# Minibinder changes against a Rhodobacterales GNAT family acetyltransferase

Target, a GNAT family acetyltransferase from Rhodobacterales: MTDVATPRRAGPEDVPGIAAVLNGWIDKTDWMPRIYSADEIEGFIGAALPHRIIWVVGDPIEGYLSFDPKTAKIGALYCSRTGAGCGKALMEAAKAGRDFLWLHTNPPNSRAQAFYRREGFVPVGSEIPPEPPETVPELRMEWRR

Starting minibinder: MEEIEEKIEDVYERLKKSSDKYGKFILEKFKNGSDYYFQGNIVTFYYGDDLYIIMFDKDDPNKVKFVRFAINI

Modelled complex:
């Protein structure tokens, strides 16, 4: 409650801070290979921004959620500080005004899967093969209000 | 011919010429994509329910990297 800043919508000036969260997560996650350089990741986030609603928490930024309003997909949800309610605050922003959300996560990501289940997401279908150049399979999860 | 159609055709031809193994992989998705958006050396489009991002090398117009904007927690 008192430890989590209210999510705000990100603009272009926030891209470096968002990228730092994702790059930090990649560097700490041993089952996720580093396919793209840190600068390439930042470039991809910047390229995605015109198509996404991105919410951020913290100053400096310590978590973000990237939402695709065209498809109802949560494209990303990362927090550099876990267990502090950042993920829940960001998820509430994505749920506002929506009756359906979906996302992909990874089989080895037990922490994220547990979080999504607590948030009301359920797994749908079977494991999805990775798409080149990616090498880690995915799982689809859905939320319905 | 509209400017955006010329850009689509230019990208399509560059992907066809790519010596990068992923350039040919992304070609079919790009050909059948929608909602194309062009920004310098970057092209975005949708295929199915996903946003794809193509990033061309600034020095070699036929060298490409691409990503589906991945979800990872």
């Amino acid at each position: 409650m008192t430890d989590v800043a209210t999510p705000r919508r990100a603009g272009p000036e926030d891209v470096p801070g968002i990228a730092a969260v994702l790059n930090g997560w990649i560097d700490k996650t041993d089952w996720m290979p580093r396919i793209y350089s840190a600068d390439e990741i930042e470039g991809f986030i910047g390229a995605a921004l015109p198509h996404r609603i991105i919410w951020v928490v913290g100053d400096p930024i310590e978590g973000y959620l990237s939402f695709d309003p065209k498809t109802a997909k949560i494209g990303a949800l990362y927090c550099s500080r876990t267990g502090a309610g950042c993920g829940k605050a960001l998820m509430e922003a994505a749920k506002a005004g929506r009756d359906f959300l979906w996302l992909h996560t990874n089989p080895p990501n037990s922490r994220a899967q547990a979080f999504y289940r607590r948030e009301g997401f359920v797994p749908v279908g079977s494991e999805i093969p990775p798409e080149p150049p990616e090498t880690v399979p995915e799982l689809r999860m859905e939320w319905r209000r | 011919m509209e400017e955006i159609e010329e850009k689509i055709e230019d990208v399509y031809e560059r992907l066809k010429k790519s010596s990068d193994k992923y350039g040919k992989f992304i070609l079919e998705k790009f050909k059948n994509g929608s909602d194309y958006y062009f920004q310098g050396n970057i092209v975005t489009f949708y295929y199915g329910d996903d946003l794809y991002i193509i990033m061309f090398d600034k020095d070699d117009p036929n060298k490409v990297k691409f990503v589906r904007f991945a979800i990872n927690i």

All structures and binding changes here were predicted by a computational model, not measured.

## Mutant 1: K65R, F69M, N72L

This mutant was expected to be a stronger binder than the starting design. In the binder's terminal loop, L72 traded asparagine's hydrogen bonds to target Y78 for hydrophobic contact with target L22, W25 and I26, a plausible source of the gain. Nearby, M69 gave up phenylalanine's packing against target A48 and R52 for a backbone hydrogen bond to R52. On strand 4, R65 kept the salt bridge to target E40 and also reached Y36 and the I35 backbone. All three changes were carried forward.

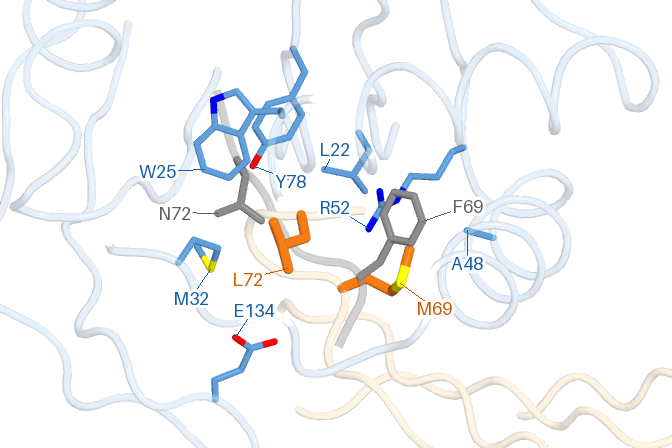
N72L and F69M near target L22, W25, M32 and R52, with old side chains gray, new ones orange and target residues blue. Only one of the repeated predictions is pictured each time, with dashes for its possible hydrogen bonds; the text follows the consensus of the predictions, so the two can differ.

## Mutant 2: R68M, A70Y, L72E

These changes were expected to hurt badly relative to mutant 1. Replacing R68 on strand 4 removed its salt bridges to target E131 and E138. In the loop, E72 left the hydrophobic patch and sat near the like charge of target E138, while Y70 met target E134 and lost the backbone bond to K73. The pose shifted too.

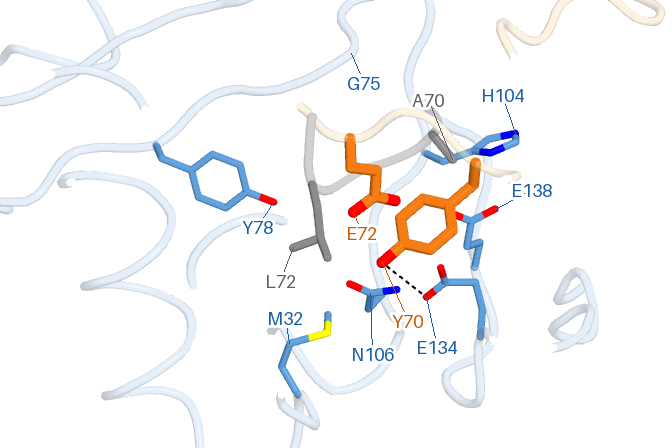
L72E and A70Y with target M32, Y78, E134 and E138.

## Mutant 3: D35Q, F66L, R68L

Binding was predicted to be far worse. L68 lay against target Y36 and F44, with no charge to offer the target's glutamates. Its neighbor L66 lost contact with target P133, and loop residue Q35 reduced a salt bridge with target K70 to a hydrogen bond. New hydrophobic contacts apparently could not replace the charge pairs.

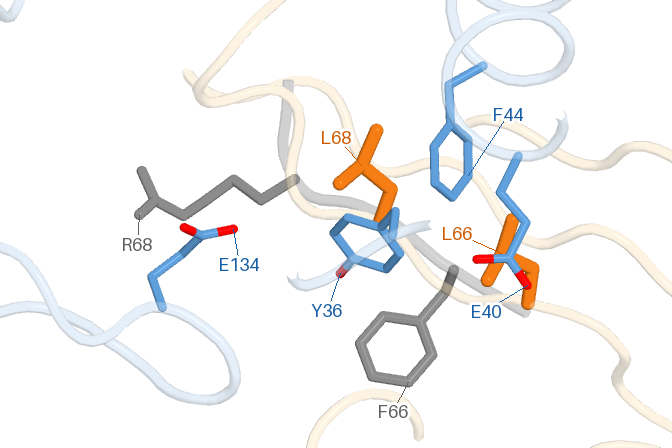
R68L and F66L with target Y36, E40, F44 and E134.

## Mutant 4: D49R, I73T

The pair was expected to give a weaker binder. Loop residue R49 still touched target W102 but brought a positive charge near target R140. The smaller, polar T73 gained a backbone bond to target S66 but lost F44. Either repulsion or poorer hydrophobic packing could explain the result.

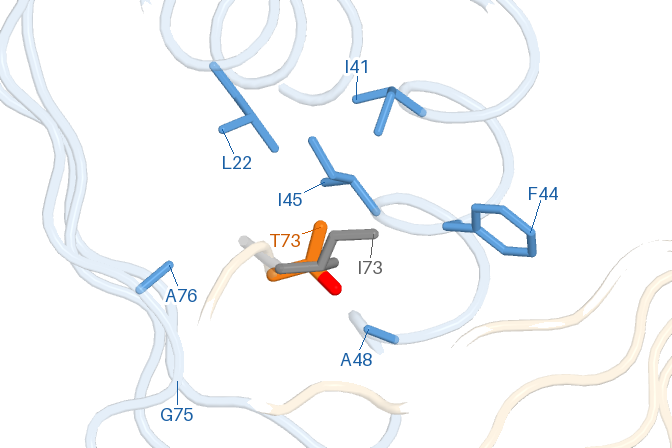
I73T with target I41, F44 and I45.

## Mutant 5: R68W, L72R, I73E

This combination was predicted to bind much worse. W68 lost arginine's salt bridges, and the pose shifted. R72 paired with target E134 but left L22, W25 and I26, while E73 abandoned target F44 and I45 for glancing contacts. Charged side chains seemed poorly suited to the surfaces these last two positions had covered.

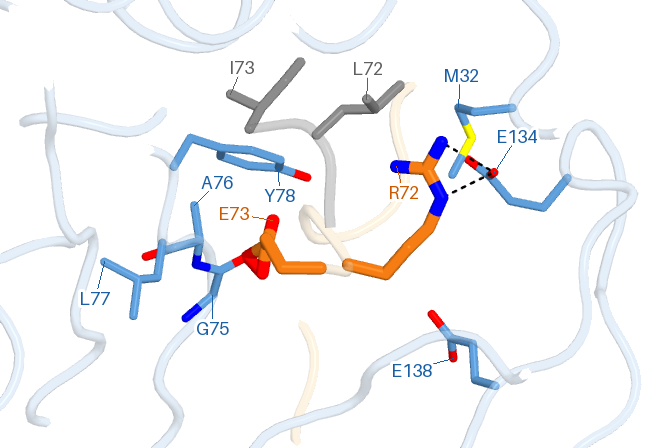
I73E and L72R with target M32, Y78, E134 and E138.

## Mutant 6: Y46N, F66Y, R68L

A far weaker binder was expected here. On strand 2, Y46 had hydrogen-bonded to target D68 and rested against K70 and T71, whereas the shorter asparagine made no lasting contact. Y66 and L68 only grazed the target, and the salt bridges from position 68 were gone.

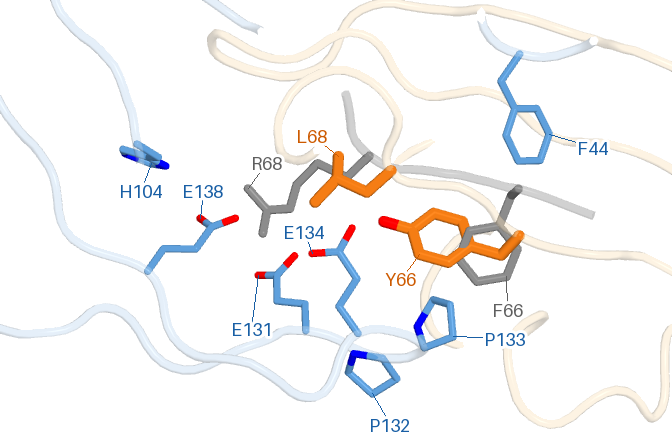
F66Y and R68L with target F44, E131, P133 and E138.

## Mutant 7: V67A, I73F

These changes were expected to help. F73 kept isoleucine's contacts with target F44 and I45 and extended to Y36 and I41, suggesting that the ring filled this hydrophobic site more fully. On strand 4, A67 still touched target Y36 and F44 and may have left room for the ring, although neither change was tested alone. Binder M69 also gained contact with F44. With both changes kept, this became the best design so far.

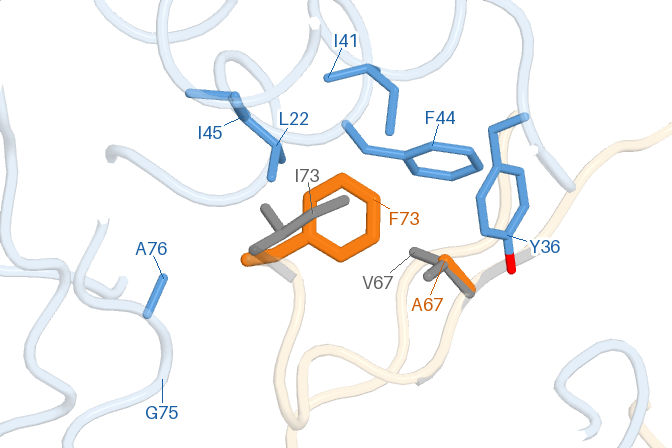
I73F and V67A with target Y36, I41, F44 and I45.

## Mutant 8: F25E, D35E, F66L

This mutant was predicted to bind worse than mutant 7. On helix 2, F25 had covered target E131 and P132, but glutamate only brushed P132. L66 kept its backbone bond to target Y36 and lost P133, while E35 preserved the salt bridge to target K70. Losing the rings beside the target's prolines was the likelier cost.

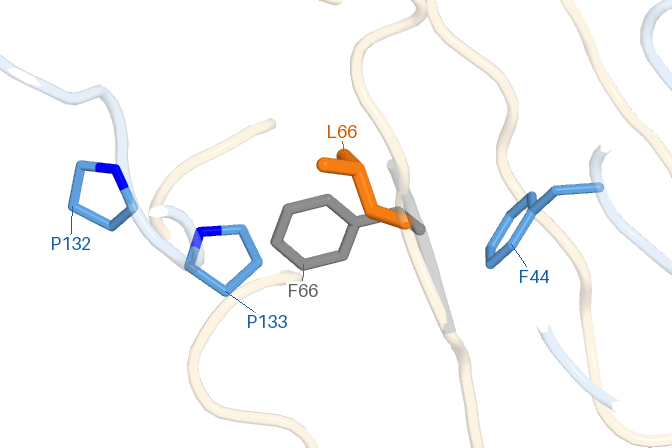
F66L with target F44, P132 and P133.

## Mutant 9: D50W, F66Y, A67F

The changes were expected to hurt severely. On strand 3, W50 exchanged a salt bridge with target K73 for packing against K73, W102 and H104. Y66 added a hydrogen bond to the target's P132 backbone. F67 touched the same target residues as alanine, but binder M69 lost F44 and R52. Crowding and the missing charge pair may both have contributed.

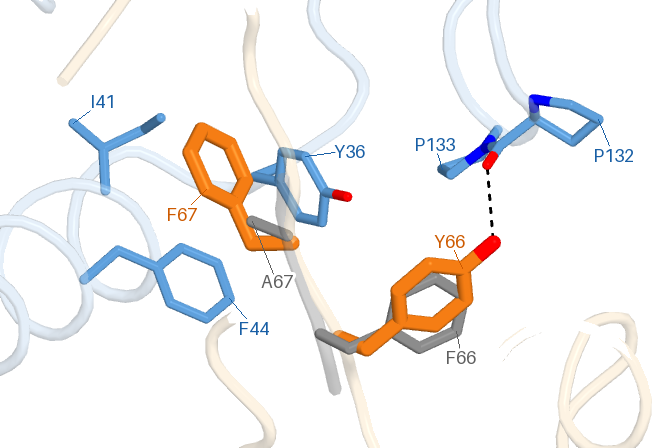
F66Y and A67F with target Y36, F44, P132 and P133.

## Mutant 10: Y37D, I53V

Predicted binding was essentially unchanged. On strand 1, D37 stayed against target H51 and added a hydrogen bond to it. On strand 3, the shorter V53 held target F44 but lost A47 and A48. The effects may have been small or may have offset each other, and mutant 7 remained the best design so far.

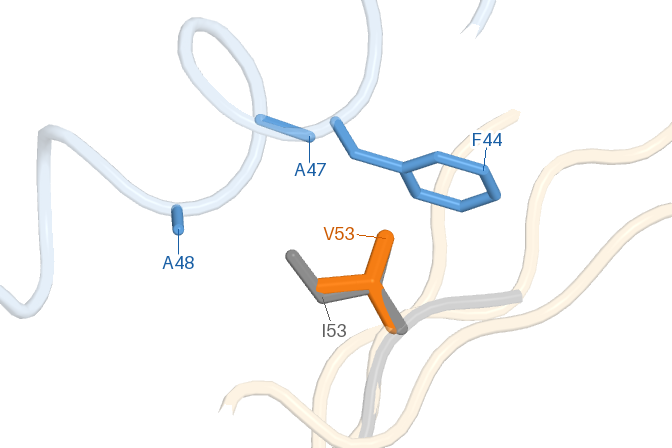
I53V with target F44, A47 and A48.

## Mutant 11: M69F, L72D, F73I

This mutant was expected to be a weaker binder. F69 retained contact with target F44 and added I45, but the end of the loop rearranged. D72 left target L22, I26 and M32 for H104 and T105, and I73 moved from the site around target F44 to W25 and Y78. Vacating both hydrophobic sites probably outweighed the new contacts.

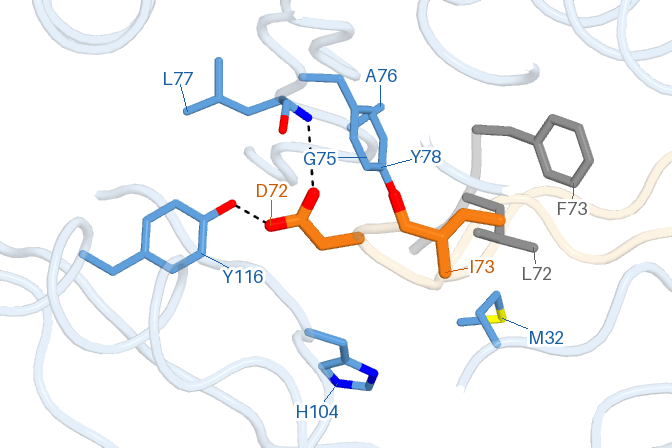
F73I and L72D with target M32, Y78 and H104.

## Mutant 12: F25D, I71G

Worse binding was predicted for this pair. D25 made no persistent contact where phenylalanine had met target E131 and P132. In the loop, glycine lost isoleucine's packing against target H104, T105 and E138 and its backbone bond to Y78. Added flexibility may have compounded the loss of surface.

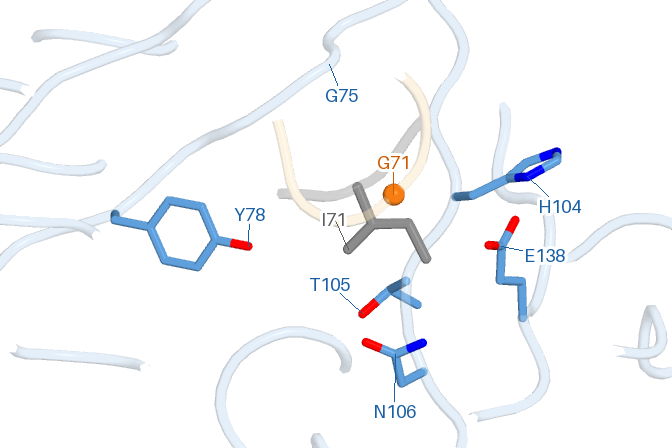
I71G with target Y78, H104, T105 and E138.

## Mutant 13: Y22Q, R68I, A70P

These changes were expected to make a much weaker binder. I68 gave up the salt bridges to target E131 and E138. Loop residue Q22 only skimmed target P133, where tyrosine had covered both P132 and P133. P70 lost the backbone bond to target K73, possibly because proline restricts the backbone and cannot donate a hydrogen bond.

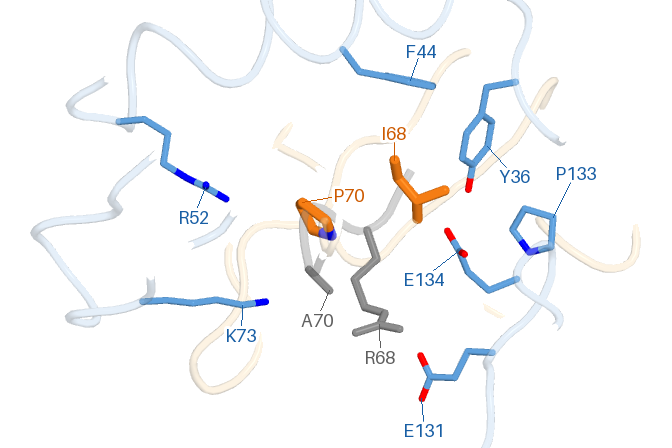
R68I and A70P with target Y36, F44, K73 and E131.

## Mutant 14: F25W, A70F, F73H

The set was expected to hurt. W25 preserved the contacts with target E131 and P132, which pointed to the loop changes as the likelier cause. F70 met target E134 and lost the backbone bond to K73. The more polar H73 left the hydrophobic site around target F44 for W25 and Y78.

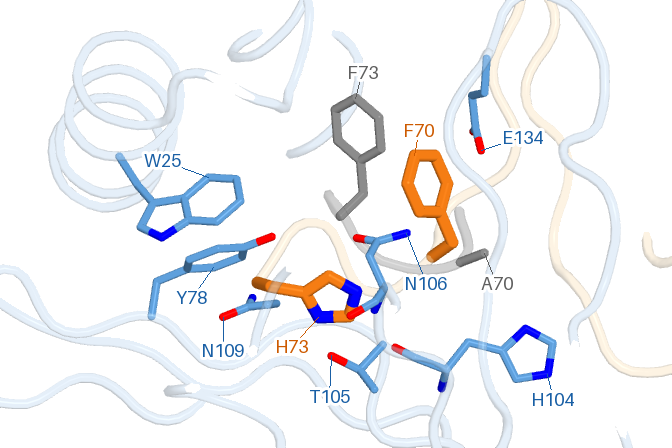
F73H and A70F with target W25, Y78 and E134.

## Mutant 15: F25H, I71R, F73D

This mutant was predicted to bind worse. R71 formed salt bridges with target E134 and E138, D73 formed one with target R52, and H25 hydrogen-bonded to target E131. In exchange, these positions lost their packing against target H104, T105, P132 and the site around F44. The polar gains apparently did not repay that loss.

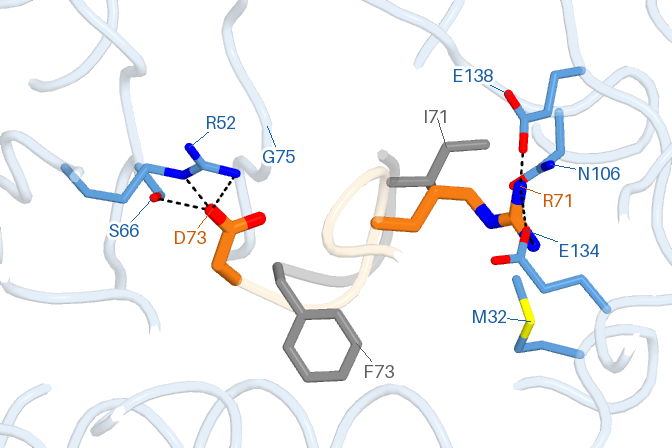
F73D and I71R with target R52, S66, E134 and E138.

## Mutant 16: Y22F, L51S, Y52E

Far worse binding was predicted. F22 kept tyrosine's contacts with target P132 and P133, so the strand 3 changes were more suspect. S51 swapped packing against target H51 for a hydrogen bond to R52. E52 lost tyrosine's hydrogen bond to target E131, which glutamate would tend to repel. Binder I53 also lost target A47 and A48.

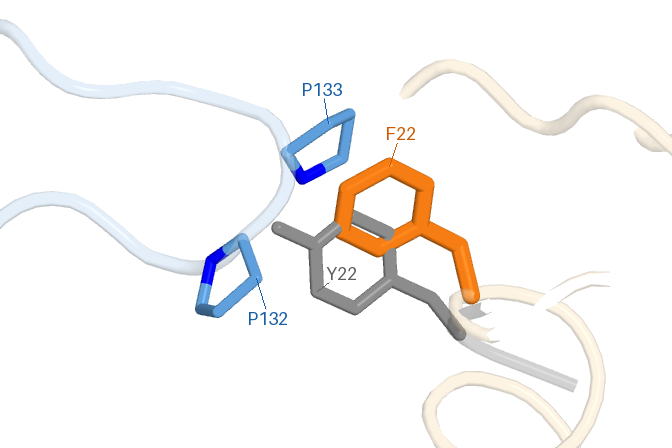
Y22F with target P132 and P133.

## The final design

Mutant 7 was the best overall, carrying K65R, V67A, F69M, N72L and I73F. It was predicted to bind far better than the starting design, with a confidently modelled interface.

Final sequence: MEEIEEKIEDVYERLKKSSDKYGKFILEKFKNGSDYYFQGNIVTFYYGDDLYIIMFDKDDPNKVRFARMAILF

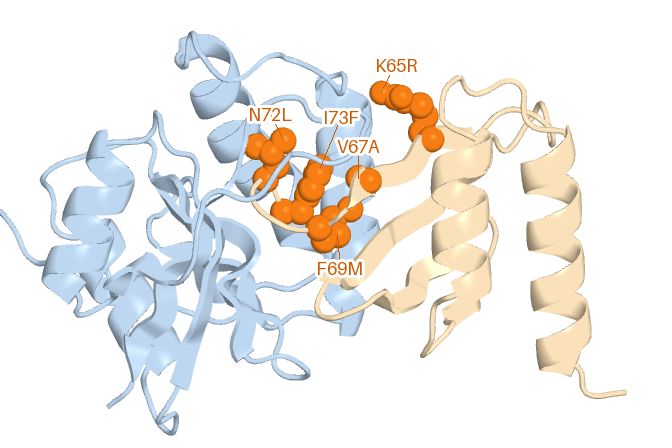
The final complex, with the target pale blue, the binder pale orange and side chains that differ from the start as orange spheres.

## What the target wants from a binder

Because changes always came in groups, preferences at single positions were inferred. The predictions favored a hydrophobic end to the binder: I71 against target H104 and T105, L72 against target L22, I26 and M32, and F73 among target Y36, I41, F44 and I45. They also favored small residues at binder positions 67 and 70, and rings at 22, 25 and 66 beside target P132 and P133.

Binder R68, paired with target E131 and E138, looked especially important, since every mutant replacing it was predicted to bind far worse. The favored design also paired binder K29, D35, D50 and R65 with target E131, K70, K73 and E40, respectively. Binder Y46 and Y52 supplied hydrogen bonds to target D68 and E131, and binder L51 rested against target H51.

The predictions argued against charged or polar residues at binder positions 71 to 73, glycine at 71, acids at 25 or 52, and bulk at 67 or 70. New salt bridges did not rescue mutants that gave up hydrophobic packing, and new packing did not rescue those that gave up R68.